# Fitting a two-helix minibinder to Ribonuclease 3

The surface this minibinder covers on Ribonuclease 3 from Spirochaetota is mostly helical, with acidic side chains scattered around aromatic and aliphatic ones. The 63-residue binder lays two helices across it.

Target sequence: MGVAVFKRKIRNSNISEERKKALSDFCKNLDIKFNNLELLNLAFHHRSFSNENTSSRHVNNERLEFLGDSVLGMATATFLYEDMFENPEGDLSKIKSVVVSEKTLAPIARRIGINKMLILGKGEEMSGGRDKDAILADCVEAIIGAYYLDSGFEAAEELVLDLIVPEIRKVQQNKGEKDYKTLLQEFYQKKSKLCPVYELVKKTGPDHDRTFWVKVSLKDEEFGPCSGKSKKAAEQNAAKLAWEKIKKS

Starting binder: DVEADRAILRLLRREEDDLIEAIAAADGSSRARRLRRALRAVRRLQRAYFRRYERRVRRERRR

The two are predicted to dock like this:
Amino acid sequence: MGVAVFKRKIRNSNISEERKKALSDFCKNLDIKFNNLELLNLAFHHRSFSNENTSSRHVNNERLEFLGDSVLGMATATFLYEDMFENPEGDLSKIKSVVVSEKTLAPIARRIGINKMLILGKGEEMSGGRDKDAILADCVEAIIGAYYLDSGFEAAEELVLDLIVPEIRKVQQNKGEKDYKTLLQEFYQKKSKLCPVYELVKKTGPDHDRTFWVKVSLKDEEFGPCSGKSKKAAEQNAAKLAWEKIKKS
Amino acid sequence: DVEADRAILRLLRREEDDLIEAIAAADGSSRARRLRRALRAVRRLQRAYFRRYERRVRRERRR
């Protein structure tokens, strides 16, 4: 006996031929195969659209996001367990928390074109909702949830790993980088019992994308300023510059 | 043995990393799709060898 739920599909589905082509192209670029493009289309619906459209009151991606969060988490955790088989759980947890975060998912969303596919209410559109990190990240999870319902966990897991493993590798590489602030401090403590002094020189750029400029002073010498996307990053870059110049002398 | 499985897992991780880099350079082509399918096949092998490695580690601990 067939599933009655499929026979009760929403009769007012207004997926244009242009939208169907856009959805198919999106799938092709990700190398995924949706059986039900209506489910994928639902994943792109922000609640702001249904708030402005009484006939579509329940048409939004929030339940798909809820489901996709769990699928993303399990696929990521399983990969880390297998990949980092000699590491303690704490190492796994730290990496997982970074790579499933909004800060990681929003750039992924932009790279795969989610921002162009979002369906927003007029108010949300006018307030810049198409470029909001939270909306973009939620949509990644909603797509994962939709794909899981459409094609099962193994298919959804493959999609998750295609998106997330490169991000895991970036985090793993950053853990191996030298801590130049510590190197510089240890060097000067041995010689003179003085500490490097870091000074924020200026901030540049817009409020949401600030660049910090830091110099480091070592007794009679100054190095920098060097830039970074955080005060800490700029300090590390200034320390690196100082360390490299000191070793050359 | 356990050390052989460890070496195989390291080789497969290197292969995975090379494929990830190649996909990033291949940029939305049919080549990128082919490379992505190869990467998924490598990941399936990694899982199979990891499961064998884990079974062998447990068996050695019981001795």

All structures and binding outcomes here are computed predictions, not assay results. Each candidate makes two substitutions in the template, the best design so far, and is compared with it.

## The charged faces of both helices

Do R40K and R43I compromise binding relative to the starting template? Yes, predicted binding falls. The binder's K40 keeps a salt bridge to the target's D31 but loses the hydrogen bond to its backbone, and I43 retains only packing against target V165. Both arginines' bridges to target D162 disappear, a plausible cost.

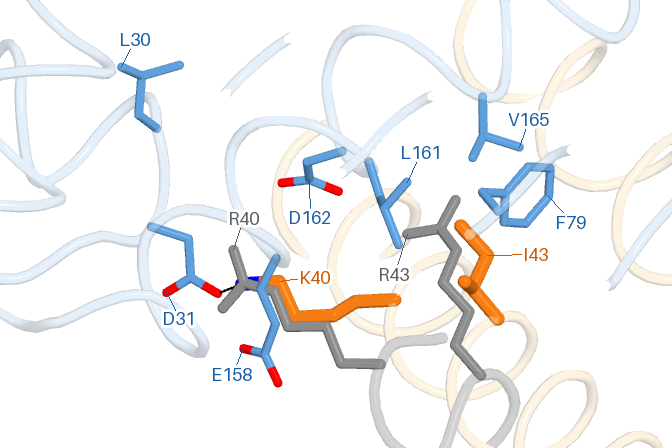
R40K and R43I, with old side chains in gray, new ones in orange, and target residues including D31, D162 and V165 in blue. Here and below, any dashes link polar atoms that lie close in one sampled model; the discussion ignores those that don't recur across predictions.

Should a candidate with R13Y and R47K bind worse than the template? Yes, it is predicted to be far worse. In the template, R13 pairs with the target's D83, and R47 with its E82 and E157. The candidate cannot be placed reliably, so its new contacts are unknown.

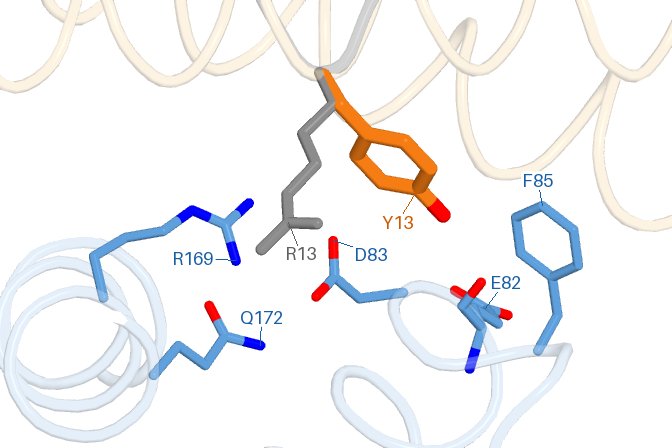
R13Y laid onto the template's pose, near target D83, R169 and Q172.

Good or bad for binding: D17N with I20N? Neither, as the prediction is about the same. The binder's N17 gives up a salt bridge to target R169, and N20 only grazes target P166, where isoleucine packed. Those contacts seem dispensable here, but the template stays.

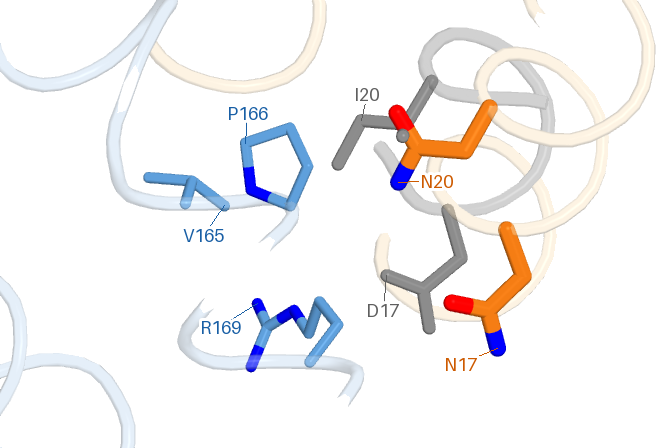
D17N and I20N beside target V165, P166 and R169.

Is the candidate with R44Y and E54V worth pursuing? No, it is expected to bind worse. The binder's R44 bridges to target E158, while its E54 hydrogen-bonds to and rests against target Y81. Neither replacement finds a lasting contact.

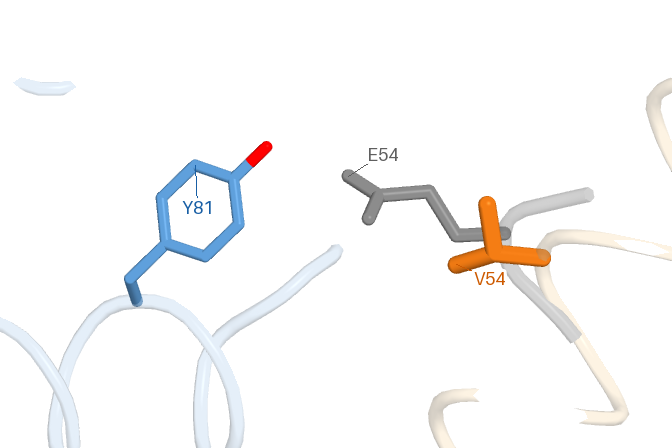
E54V beside target Y81.

Do R6I and R40E compromise binding? Yes, modelled binding is weaker. The binder's I6 still lies against target F85 but cannot form arginine's salt bridge with neighbouring E86. Its E40 trades bridges to target D31 and D162 for a likely repulsion from target E158.

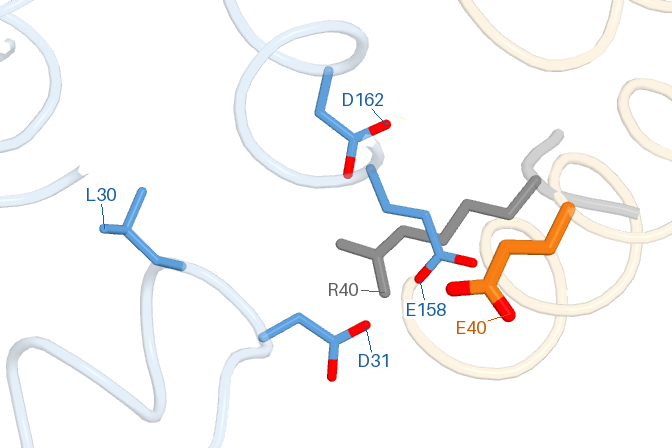
R40E among target D31, E158 and D162.

Should we expect weaker binding from R33V with R44Y? Yes, the prediction is worse than the template's. The binder's short V33 hardly reaches target D31, and Y44 again offers nothing steady in place of the bridge to target E158.

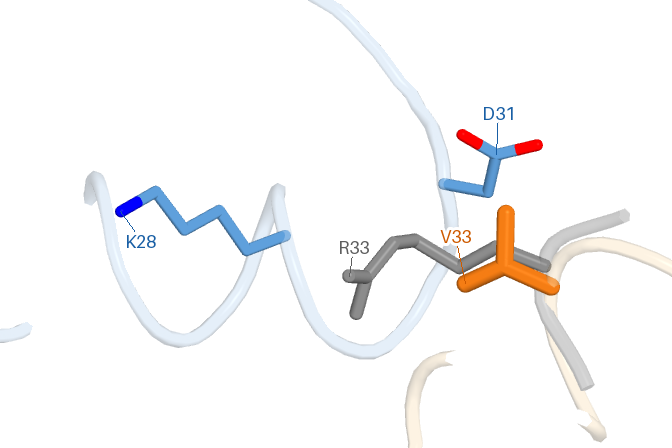
R33V near target K28 and D31.

## Around the target's D83 and D162

Good or bad for binding: R13Y with R33K? Bad, by a large predicted margin. The template's R13 bridges to target D83 and hydrogen-bonds to target Q172, while its R33 leans on target D31. No dependable pose emerges. Both R13Y candidates behave this way, which casts suspicion on that substitution without isolating it.

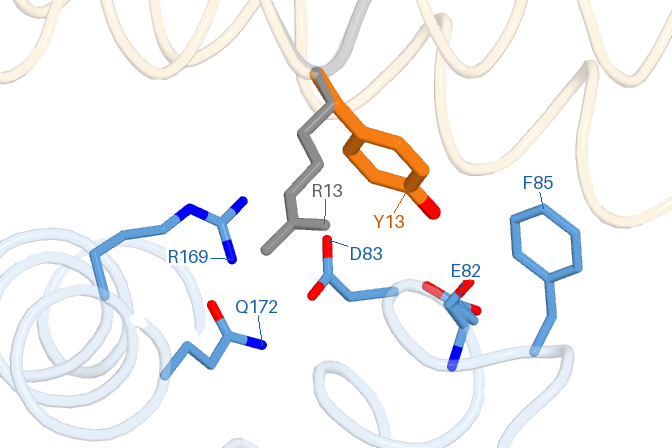
R13Y superimposed on the template's pose, with target D83, F85, R169 and Q172.

Is R33K with R43M worth pursuing? No, computed binding is far worse. The binder's R43 bridges to target D162 and hydrogen-bonds to the backbone of target L161. Methionine is long but can supply neither interaction. That may matter, though the candidate's placement is too uncertain to tell.

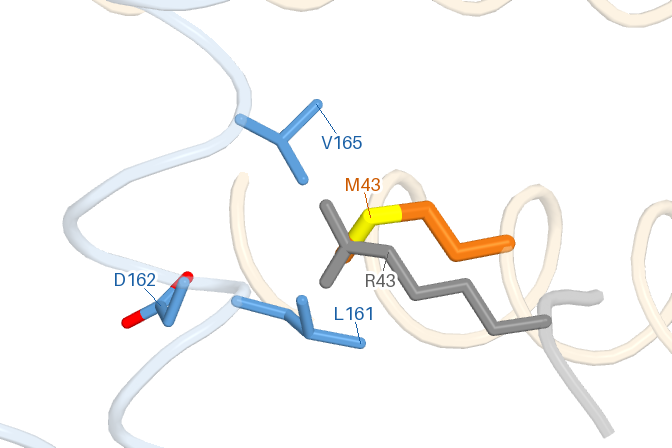
R43M beside target L161, D162 and V165.

Do R13L and R44N compromise binding? Yes, severely, according to the prediction. Neutral side chains replace the binder's partners for target D83 and E158. Lost charge pairing is a reasonable guess, with no trustworthy pose to check it against.

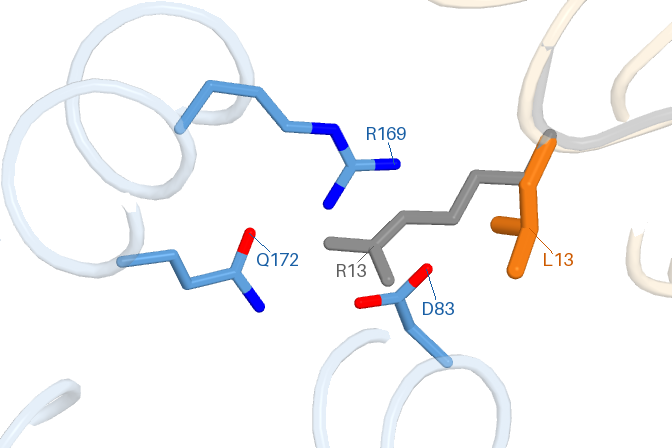
R13L laid onto the template's pose, near target D83, R169 and Q172.

Should E16H with R36E bind worse than the template? Yes, it is predicted to. The binder's H16 loses a bridge to target R169 but touches target V165 as well as F79. Its E36 gives up arginine's packing against target D162 and brings negative charge near target D31, which may outweigh any gain.

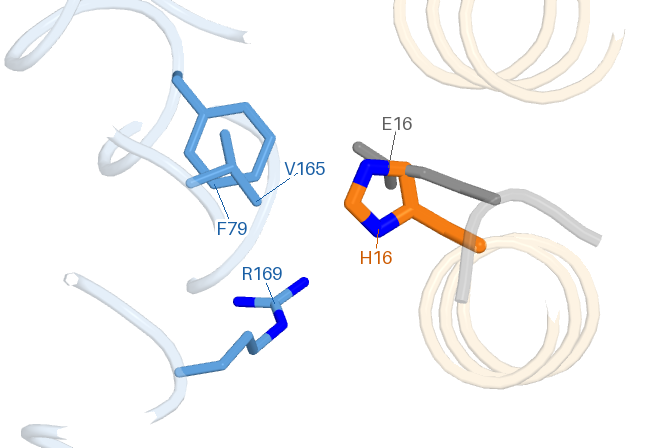
E16H among target F79, V165 and R169.

Good or bad for binding: R43E with R44N? Bad, with a steep predicted drop. The binder's arginines facing target D162 and E158 become an acid and a neutral amide. The modelled binder has no clear resting place, but an acid seems a poor match for this acidic patch.

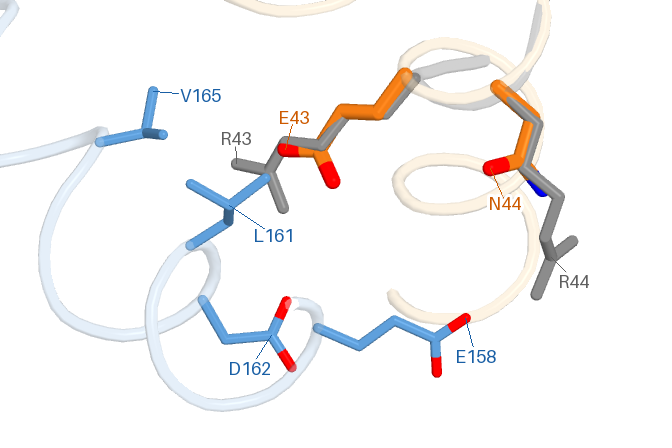
R43E and R44N overlaid on the template's pose, by target E158, L161 and D162.

Is R13K with R33Q worth pursuing? No, it is expected to bind worse. The binder's K13 keeps the bridge to target D83 but loses the hydrogen bond to target Q172, and Q33 merely brushes target K28 and D31. Keeping the charge may explain why the drop is smaller than in candidates with tyrosine or leucine at position 13.

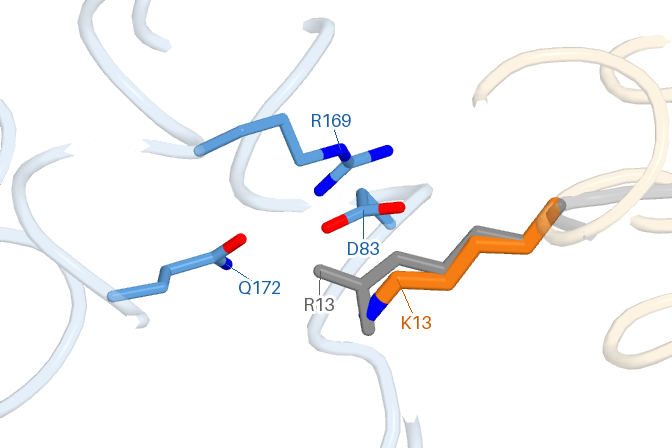
R13K near target D83, R169 and Q172, with the old binder laid onto the new pose.

## The target's aromatic rings and their neighbours

Do R6H and E54L compromise binding? Yes, predicted binding declines. The binder's H6 stays against target F85 without bridging to target E86, and L54 loses hold of target Y81. Both losses echo those of the earlier substitutions at these positions.

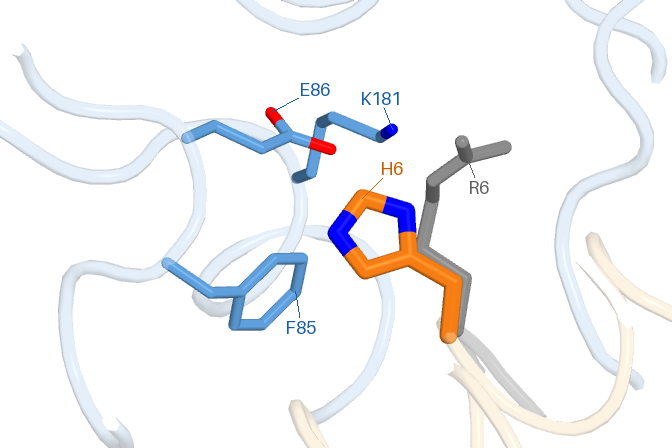
R6H near target F85 and E86, with the old binder laid onto the new pose.

Should E16Y with A24Q bind worse than the template? No, it is predicted to bind better, and it becomes the new template. The binder's Y16 gives up the bridge to target R169, but lies against target F79 and V165 and removes a negative charge near target D83. Its Q24 just grazes target P166, where alanine had no steady contact. A ring on a hydrophobic patch is the likelier explanation, although it is not isolated. Histidine made similar contacts, perhaps masked by the accompanying R36E.

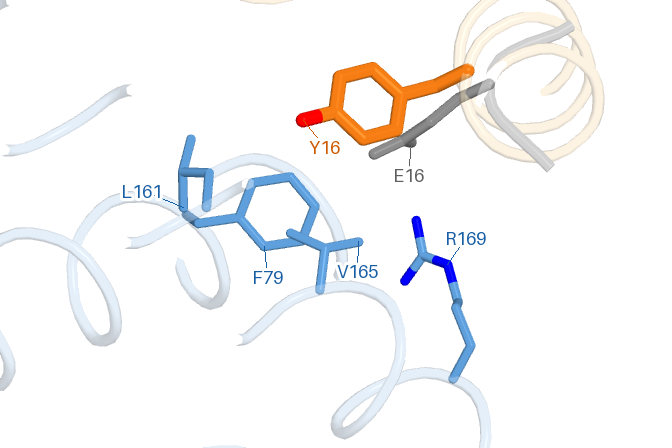
E16Y among target F79, L161, V165 and R169.

Good or bad for binding: R10M with R43L? Bad, and the predicted loss is large. In the new template, R10 bridges to target E86, while R43 now pairs with target E82 and lies along target F79 and L161. The binder's L43 preserves that packing and M10 meets target F85, but both bridges vanish. Hydrophobic contact apparently cannot make up for them.

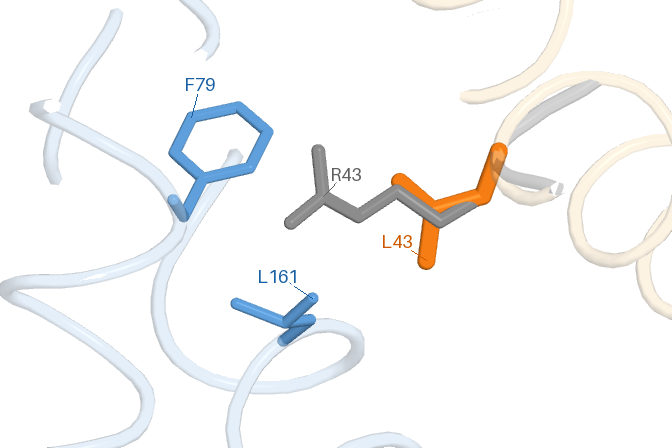
R43L by target F79 and L161, with the old binder laid onto the new pose.

Is R40L with R43K worth pursuing? No, computed binding is worse. The binder's L40 touches target E158 but loses the bridges to it and to target D162. Its K43 keeps the bridge to target E82 while losing the packing on target F79 and L161. Arginine may suit position 43 because it supplies both charge and packing.

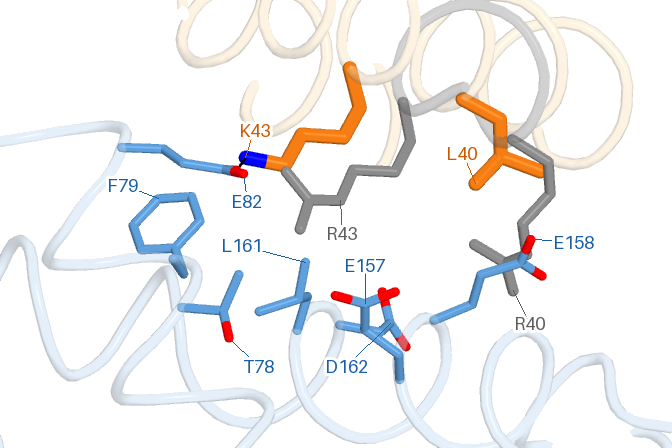
R40L and R43K among target F79, E82, E158, L161 and D162.

Do I20V and A26N compromise binding? No, they improve the prediction, and both are kept. The template's I20 rests on target V165, whereas V20 only skims target P166. Binder position 26 has no steady contact before or after. The contacts do not explain this gain.

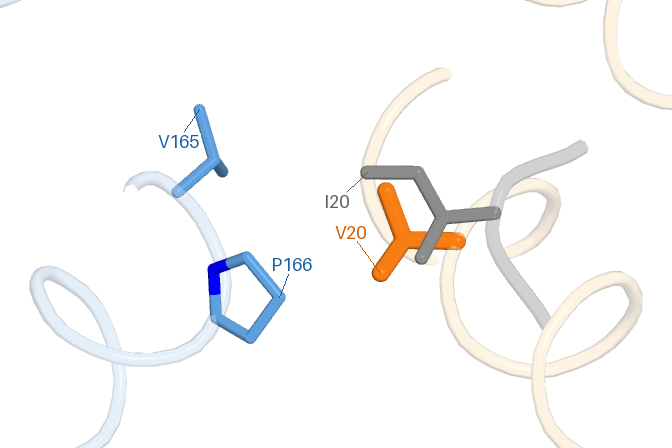
I20V beside target V165 and P166.

## The whole interface

The best design carries E16Y, I20V, A24Q and A26N. It is predicted to bind far better than the start, with a confidently modelled interface.

Final binder: DVEADRAILRLLRREYDDLVEAIQANDGSSRARRLRRALRAVRRLQRAYFRRYERRVRRERRR

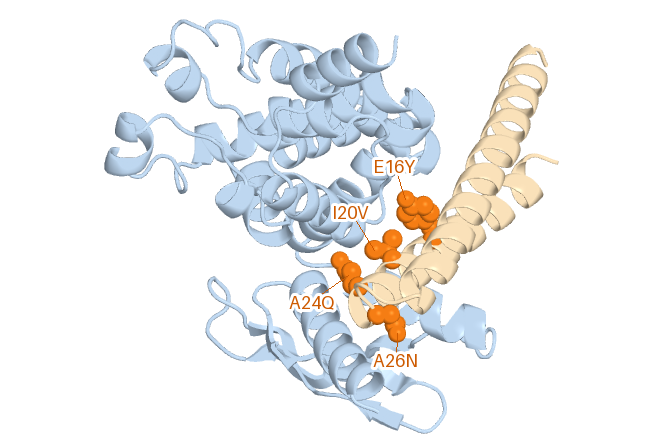
The final complex, with the target pale blue, the binder pale orange and side chains that differ from the start as orange spheres.

Because substitutions come in pairs, preferences at single positions are inferences. The predictions favor arginines facing the target's acids, most clearly binder R13 at target D83, R40 at target E158 and D162, and R43 at target E82, where it also packs against target F79 and L161. With less direct evidence, they favor keeping the binder's R6, R10, R44 and R47, along with E54 as a hydrogen-bond partner for target Y81.

On the hydrophobic patches, they favor tyrosine at binder position 16, against target F79 and V165, and allow a smaller side chain at position 20. The binder's L9, F50 and Y53 cover target F85, though no candidate tests them. The predictions argue against acids at binder positions 36, 40 and 43, and against trading the central arginines' salt bridges for hydrophobic contact alone.